The target is a DUF3077 domain-containing protein from Pseudomonas oleovorans: MSAVAKLKTAPVSSPAPDFRAHAEDGAALMLRSGRALAAAVGLIARNDMHRECEDGEDFLSPGDISGLMDAIHLIADQLVQHGEELTELMQLASPTAKE

The starting design is a 94-residue minibinder: SELFRVKNRILEDIIIIGLLKPNKDFIILLLIVALIQIQQDYENGGISPEEAEEQKQDVIESASEVIEEIDELIEKAEEEVEELEEEKEKLEEQ

Folding the sequences together gives this model.
Amino acid sequence: MSAVAKLKTAPVSSPAPDFRAHAEDGAALMLRSGRALAAAVGLIARNDMHRECEDGEDFLSPGDISGLMDAIHLIADQLVQHGEELTELMQLASPTAKE
Amino acid sequence: SELFRVKNRILEDIIIIGLLKPNKDFIILLLIVALIQIQQDYENGGISPEEAEEQKQDVIESASEVIEEIDELIEKAEEEVEELEEEKEKLEEQ
């Protein structure tokens, strides 16, 4: 259950949020995502450099490129989901219009 | 090449820094929502003023510890970028 869902459903006097668990989950997502993106870009850059130096041949197959694009898409989906949780928290933290 | 590896490591750290900052914002927003809920519980008569103050202090302390840890990660990565940028400049002068 996401942090936002827990806050919306919590009883009025519920225990404090588990800030450490949420921070660890977020940090794991961010570190894995950053490393994976850098590796994918690095492979693409190496492939482009190899093509320029090796008679224009790619060392990455079409299947390799497809797999890299799939991985980037999956990472992007996870980052979008995290951004949606941030947006929900911003809405919960914002006061409603005064009555 | 060594220059290529240094450039790639800089890219990795810049991406990680850019992703860790929203993670800190997430914890800060979670804290703000928790404080609002405690205040509402107090205003609705569910807890005493003393209980509300204690609960607010507890969530602030918990969130602050985690925020400091995220800040340390960001600072460490920023320092590494500075070192790598200097190394990159030296390699480019060759």

The site is a largely hydrophobic surface on the target's helices, within Phe19 to Met49 and Leu79 to Ala93, bordered by a loop from Pro11 to Pro17. Nothing here is measured in the laboratory: every structure and every effect on binding comes from a model. Each round mutates the template, meaning the best binder so far. At first this is the starting design, which the model cannot place reliably on the target.

Round 1 makes p.Asn23Val, p.Phe26Asn, p.Ile27Val and p.Leu30Val in the binder's first helix, where no contacts can yet be assigned. Would this variant be predicted to bind less well than the template?

Result: Yes, less well, and its placement stays uncertain. Three of the mutations trim hydrophobic side chains, which may remove useful surface, but none can be blamed individually.

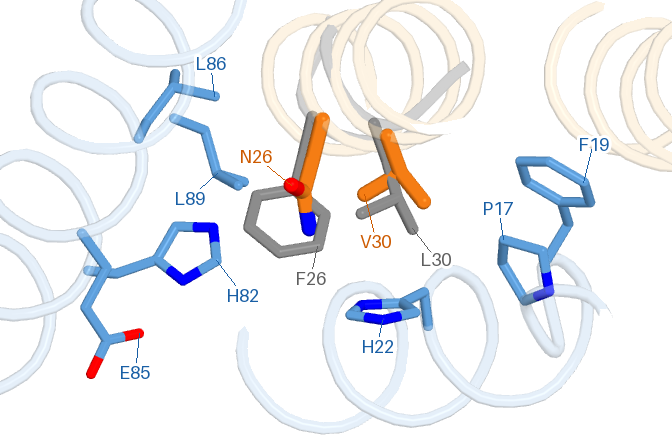
Binder p.Leu30Val and p.Phe26Asn near target Phe19, His22 and Leu89, with old side chains gray, new ones orange and target residues blue. Dashes in these pictures mark polar contacts in a single prediction; the discussion ignores those that don't recur across predictions.

Round 2 puts larger, more polar rings in place of two first-helix leucines, again without known contacts. Suppose we swap in p.Leu11Tyr and p.Leu19His: is that an upgrade for predicted binding?

Result: No, a downgrade. There is still no dependable pose to explain why, and the starting design stays.

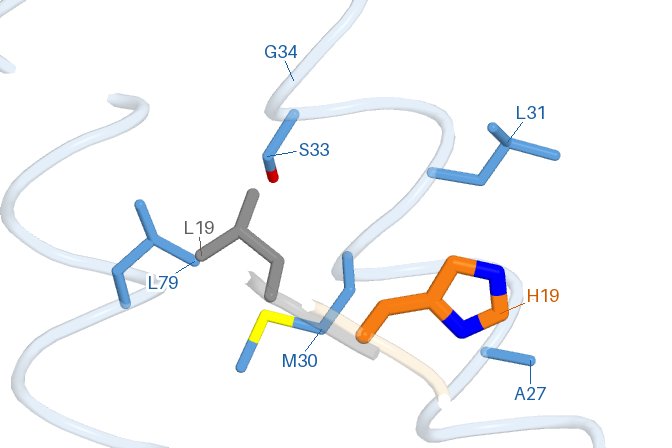
Binder p.Leu19His near target Met30, Leu31 and Leu79.

Round 3 combines p.Pro22Phe, p.Phe26Tyr and p.Leu29Ala in the first helix with p.Gly46Ile in the loop. None of the old residues has a defined partner. Is the variant expected to hold the target as well as before?

Result: Yes, and even better, so it becomes the template. A pose emerges, with binder Phe22 against target Met30, His82, Gly83 and Leu86, and binder Tyr26 against target His82, Leu86 and Leu89. The binder's Ala29 meets target Leu89, and its Ile46 meets target Pro11. Removing a proline may steady the helix, though the four mutations share the credit.

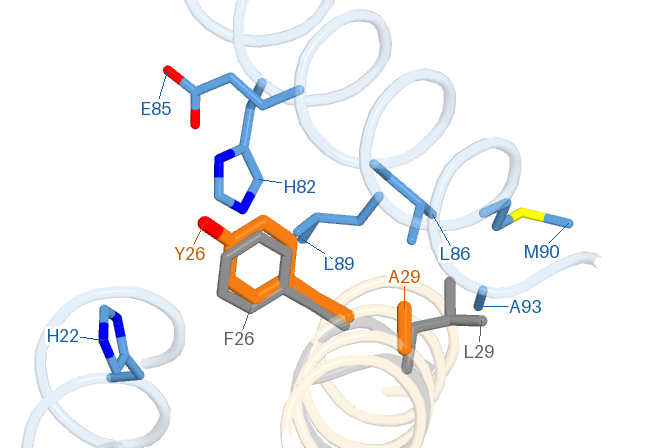
Binder p.Phe26Tyr and p.Leu29Ala near target His82, Leu86 and Leu89.

Round 4 makes p.Gln37Asn, shortening a first-helix residue that has no consistent target contact. Claim: variant and template are predicted to bind about equally. True or false?

Result: True, and the template is unchanged. Binder Asn37 only grazes target Ser14, so little seems to be at stake.

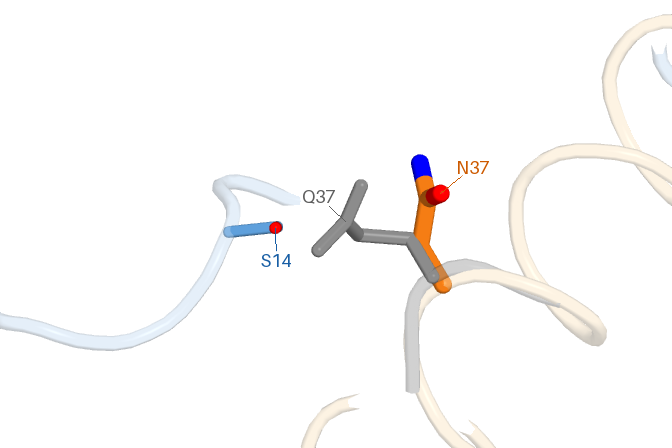
Binder p.Gln37Asn beside target Ser14.

Round 5 tries p.Asn23Val alone. Binder Asn23 hydrogen-bonds to the backbone of target Ala23 and lies against target Gly26. Does valine give the target a stronger partner in the model?

Result: Yes, a far stronger one, and it is carried forward. Binder Val23 touches target Gly26 and Met30. The binder's Leu20 and Val66 also gain contacts with target Ala27 and Ala23 respectively, while its Ile15 loses target Gly34 and its Tyr26 loses target His82. A compact hydrocarbon probably suits this nonpolar patch better than an amide, which is costly to bury. Notice that this same mutation belongs to the losing set in round 1: a group's outcome says little about each member.

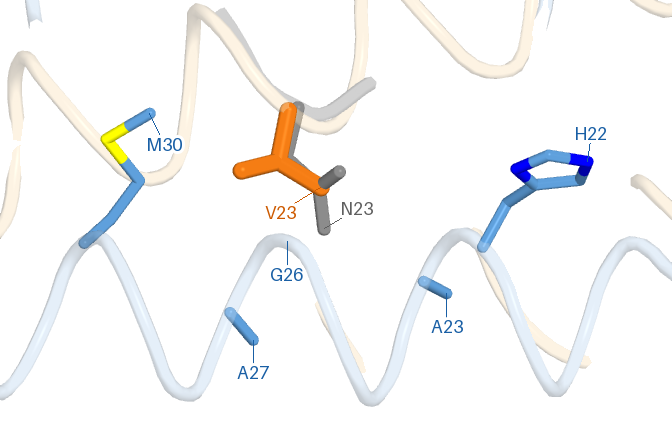
Binder p.Asn23Val among target Ala23, Gly26 and Met30.

Round 6 changes first-helix Leu19, which rests on target Met30 and Leu79. How does p.Leu19Ile look for predicted binding?

Result: Poor; it deteriorates sharply, and leucine stays. Binder Ile19 touches target Ala27, Met30 and Leu31 but misses Leu79, and the pose shifts. The binder's Val23 and Ile27 gain contacts, while its Phe4 loses target Ala45 and Arg46 and its Leu11 loses target Val41. The two side chains are isomers, so shape likely matters here: isoleucine branches closer to the backbone.

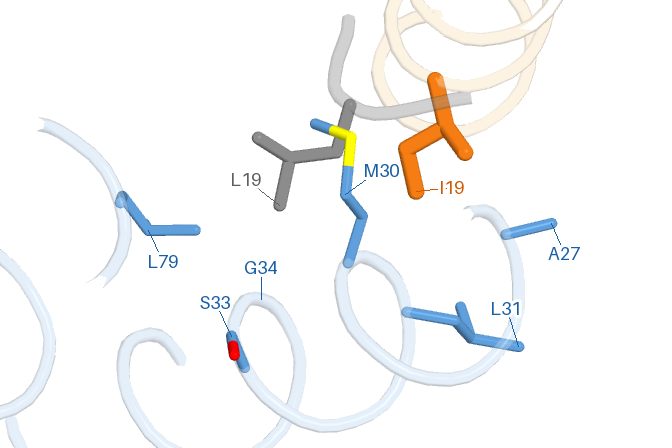
Binder p.Leu19Ile among target Met30, Leu31 and Leu79.

Round 7 brings p.Ile16Met, p.Val33Tyr, p.Asp41Tyr and p.Ile46Glu. Binder Ile16 contacts target Leu31 and Gly34, and binder Val33 contacts target Leu92 and Ala93. The binder's Asp41 and loop residue Ile46 just brush target Ser13. Would the variant be predicted to bind less well than the template?

Result: Yes, far less well, and it is dropped. The model can no longer settle on a pose. Tyrosine may be too bulky for valine's place, but any of the four could be responsible.

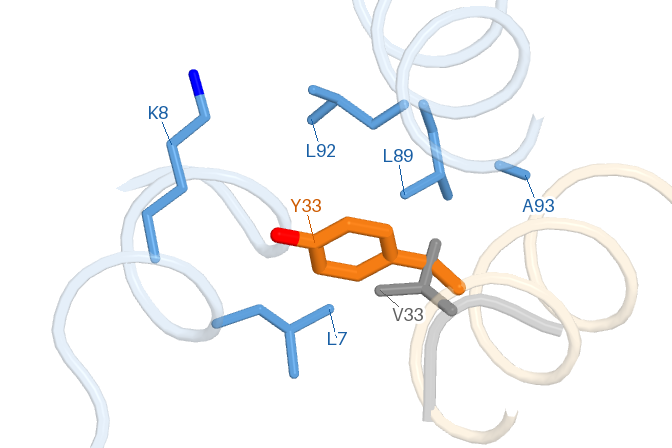
Binder p.Val33Tyr near target Leu89, Leu92 and Ala93.

Round 8 returns to binder Leu19, seated on target Met30 and Leu79. Suppose we swap in p.Leu19Phe: is that a computed upgrade?

Result: No, a downgrade, so leucine remains. The ring keeps both partners and adds target Ser33 and Gly34. Binder Ile15 gains target Ala38, but binder Val66 loses target Ala23. Touching more need not mean fitting better; together with round 6, this suggests a space suited to leucine's particular shape.

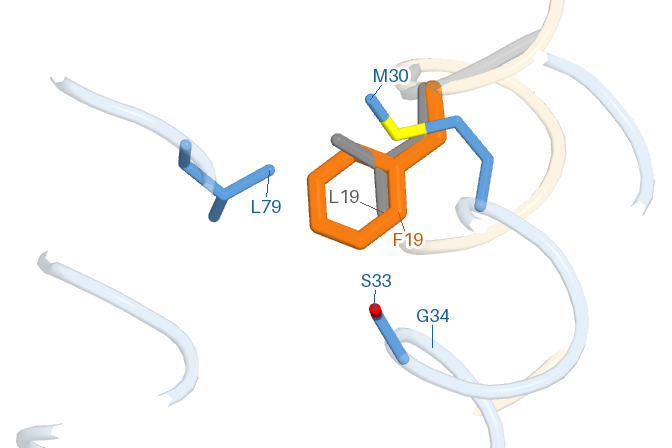
Binder p.Leu19Phe among target Met30, Ser33, Gly34 and Leu79.

Round 9 moves to the binder's second helix, where Glu69 forms a salt bridge with target Arg20. Is the p.Glu69Tyr variant expected to hold on as well as before?

Result: No, it holds far less well and is set aside. Binder Tyr69 finds no lasting partner on the target. Losing the negative charge opposite the arginine is the likely cause.

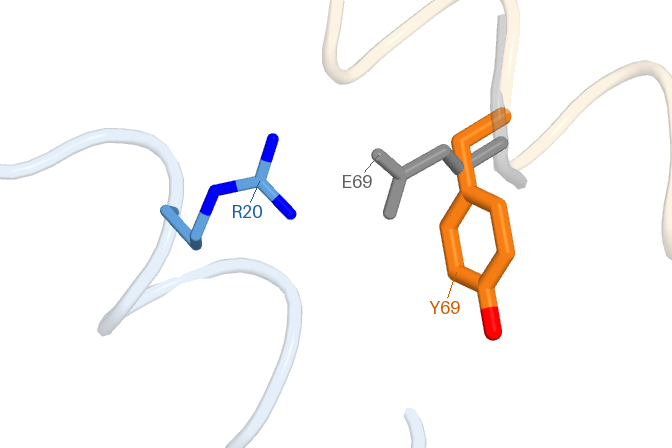
Binder p.Glu69Tyr near target Arg20.

Round 10 makes p.Val66Leu, one helical turn away. Binder Val66 nestles against target Phe19, Arg20 and Ala23. Claim: variant and template bind about equally in the model. True or false?

Result: False; the variant is far worse, and valine stays. No reliable placement survives. Perhaps the space is too tight for even one extra carbon.

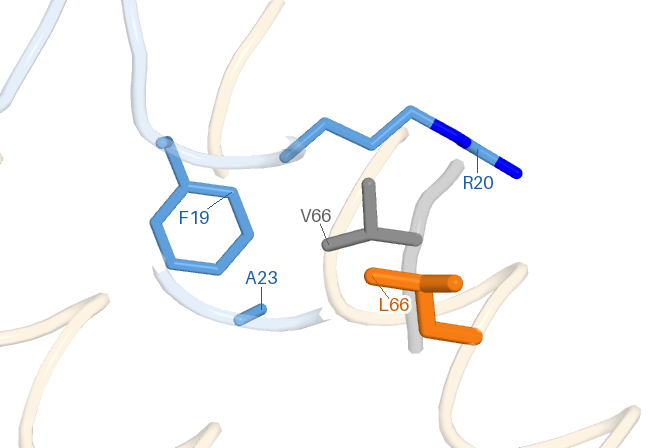
Binder p.Val66Leu near target Phe19, Arg20 and Ala23.

Round 11 changes second-helix Ser62, which touches target Phe19. Does p.Ser62Gln give the target a stronger predicted partner?

Result: Yes, a stronger one, which becomes the template. Binder Gln62 touches the same ring, so the contacts do not explain the gain. Glutamine's greater tendency to form helices may contribute.

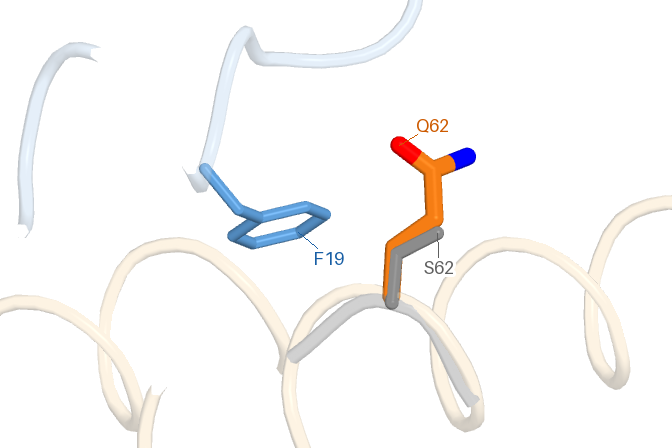
Binder p.Ser62Gln beside target Phe19.

Round 12 alters two well-separated first-helix positions: binder Phe4, against target Met49, and binder Ala34, against target Pro17. How do p.Phe4Asp and p.Ala34Leu look for modelled binding?

Result: Poor; it deteriorates greatly, and neither is kept. The binder's position becomes uncertain. A charge beside methionine, crowding beside proline, or both could account for this.

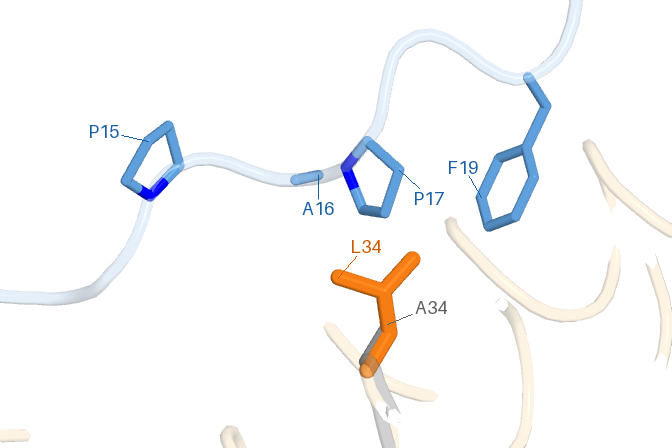
Binder p.Ala34Leu, laid onto the earlier design's pose, near target Pro17 and Phe19.

Round 13 enlarges first-helix Ile36, which contacts target Ala93 and Lys98. Would the p.Ile36Phe variant be predicted to bind less well than the template?

Result: Yes, less well, so isoleucine stays. Binder Phe36 keeps target Ala93 but loses Lys98, although binder Val33 gains target Leu89. The flat, rigid ring may fit this edge of the site less comfortably.

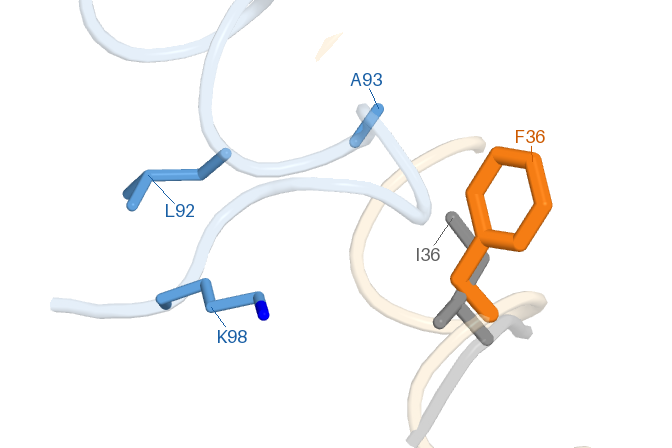
Binder p.Ile36Phe near target Leu92, Ala93 and Lys98.

Round 14 touches both helices. Binder Phe22 lies against target Met30, His82, Gly83 and Leu86, and binder Val59 against target Phe19. Suppose we swap in p.Phe22Gln and p.Val59Ala: is that a predicted upgrade?

Result: Yes, an upgrade, and both are carried forward. Binder Gln22 gives up the ring's other partners but hydrogen-bonds to target His82, while binder Ala59 still reaches target Phe19. The binder's Tyr26 gains target Glu85, and its Val33 gains target Leu89. The new hydrogen bond or reduced crowding may help, but the two mutations are never tested apart.

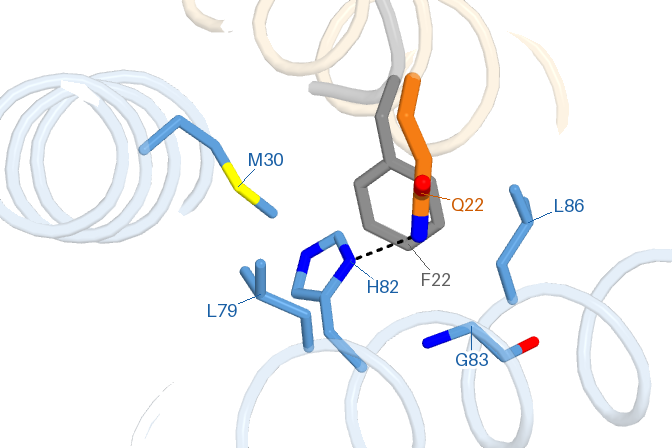
Binder p.Phe22Gln near target Met30, His82 and Leu86.

Round 15 removes the hydroxyl from first-helix Tyr26, which contacts target His22, His82, Glu85, Leu86 and Leu89. Is the p.Tyr26Phe variant expected to hold on as well as before?

Result: Yes, about as well, and the template keeps tyrosine. Binder Phe26 loses both target histidines but retains Glu85, Leu86 and Leu89. The ring therefore seems to matter more than the hydroxyl.

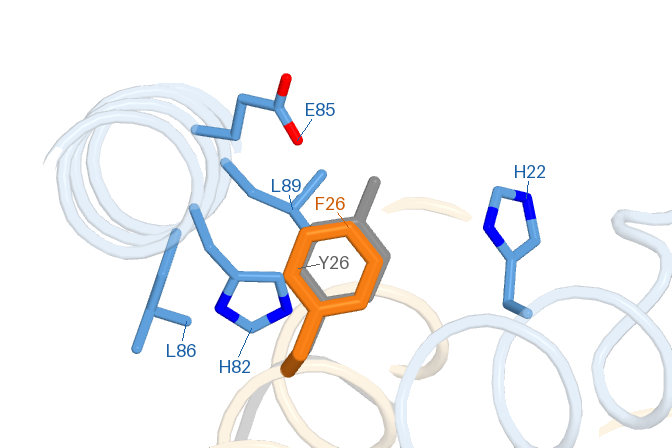
Binder p.Tyr26Phe among target His22, His82, Glu85, Leu86 and Leu89.

Round 16 repeats p.Gln37Asn on the current template, where binder Gln37 now touches and hydrogen-bonds to target Ser14. Claim: the two designs are predicted to bind about equally. True or false?

Result: True, and glutamine stays. The shorter Asn37 makes only glancing contact with target Ser14. The lost bond appears to be worth little, perhaps because water can take its place.

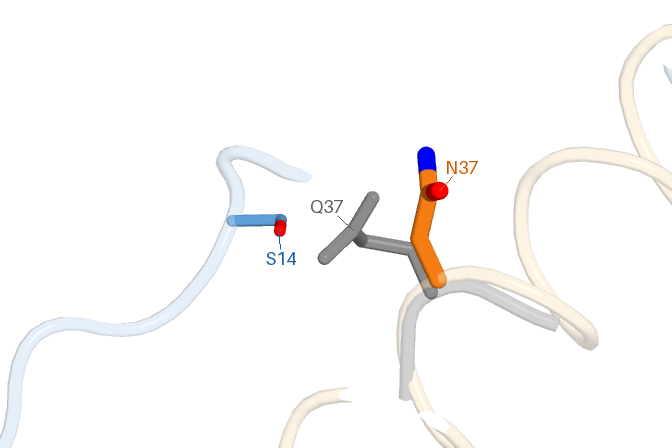
Binder p.Gln37Asn next to target Ser14.

The best design is the template from round 14, with a confidently modelled interface and far better predicted binding than the start. It carries p.Pro22Gln, p.Asn23Val, p.Phe26Tyr, p.Leu29Ala, p.Gly46Ile, p.Val59Ala and p.Ser62Gln: SELFRVKNRILEDIIIIGLLKQVKDYIIALLIVALIQIQQDYENGIISPEEAEEQKQDAIEQASEVIEEIDELIEKAEEEVEELEEEKEKLEEQ

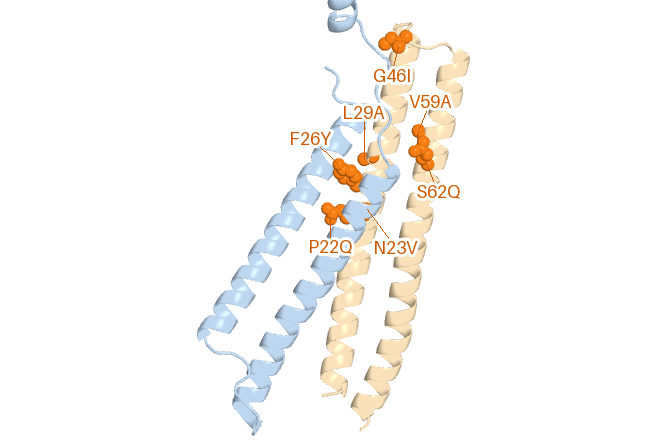
The final complex, with the target pale blue, the binder pale orange and side chains that differ from the start as orange spheres.

So what does this target want from a binder? The predictions favor a long hydrophobic helical face with closely fitted side chains. On the binder, that means leucine at 19 against target Met30 and Leu79, valine at 23 over target Gly26 and Met30, an aromatic ring at 26 against target Leu86 and Leu89, and isoleucine at 36 by target Ala93. From the second helix, they favor valine at 66 beside target Phe19 and Ala23, and glutamate at 69 opposite target Arg20.

Glutamine is preferred to serine at binder position 62, although it has no direct target contact in the final model. Glutamine at 22, bonded to target His82, and alanine at 59 are supported only as a pair. Position 37 accepts either amide, and the hydroxyl at 26 is optional.

The predictions argue against asparagine at 23, isoleucine or phenylalanine at 19, extra bulk at 36 or 66, and giving up the salt bridge at 69. On this surface, a larger hydrophobic side chain is no substitute for one that fits.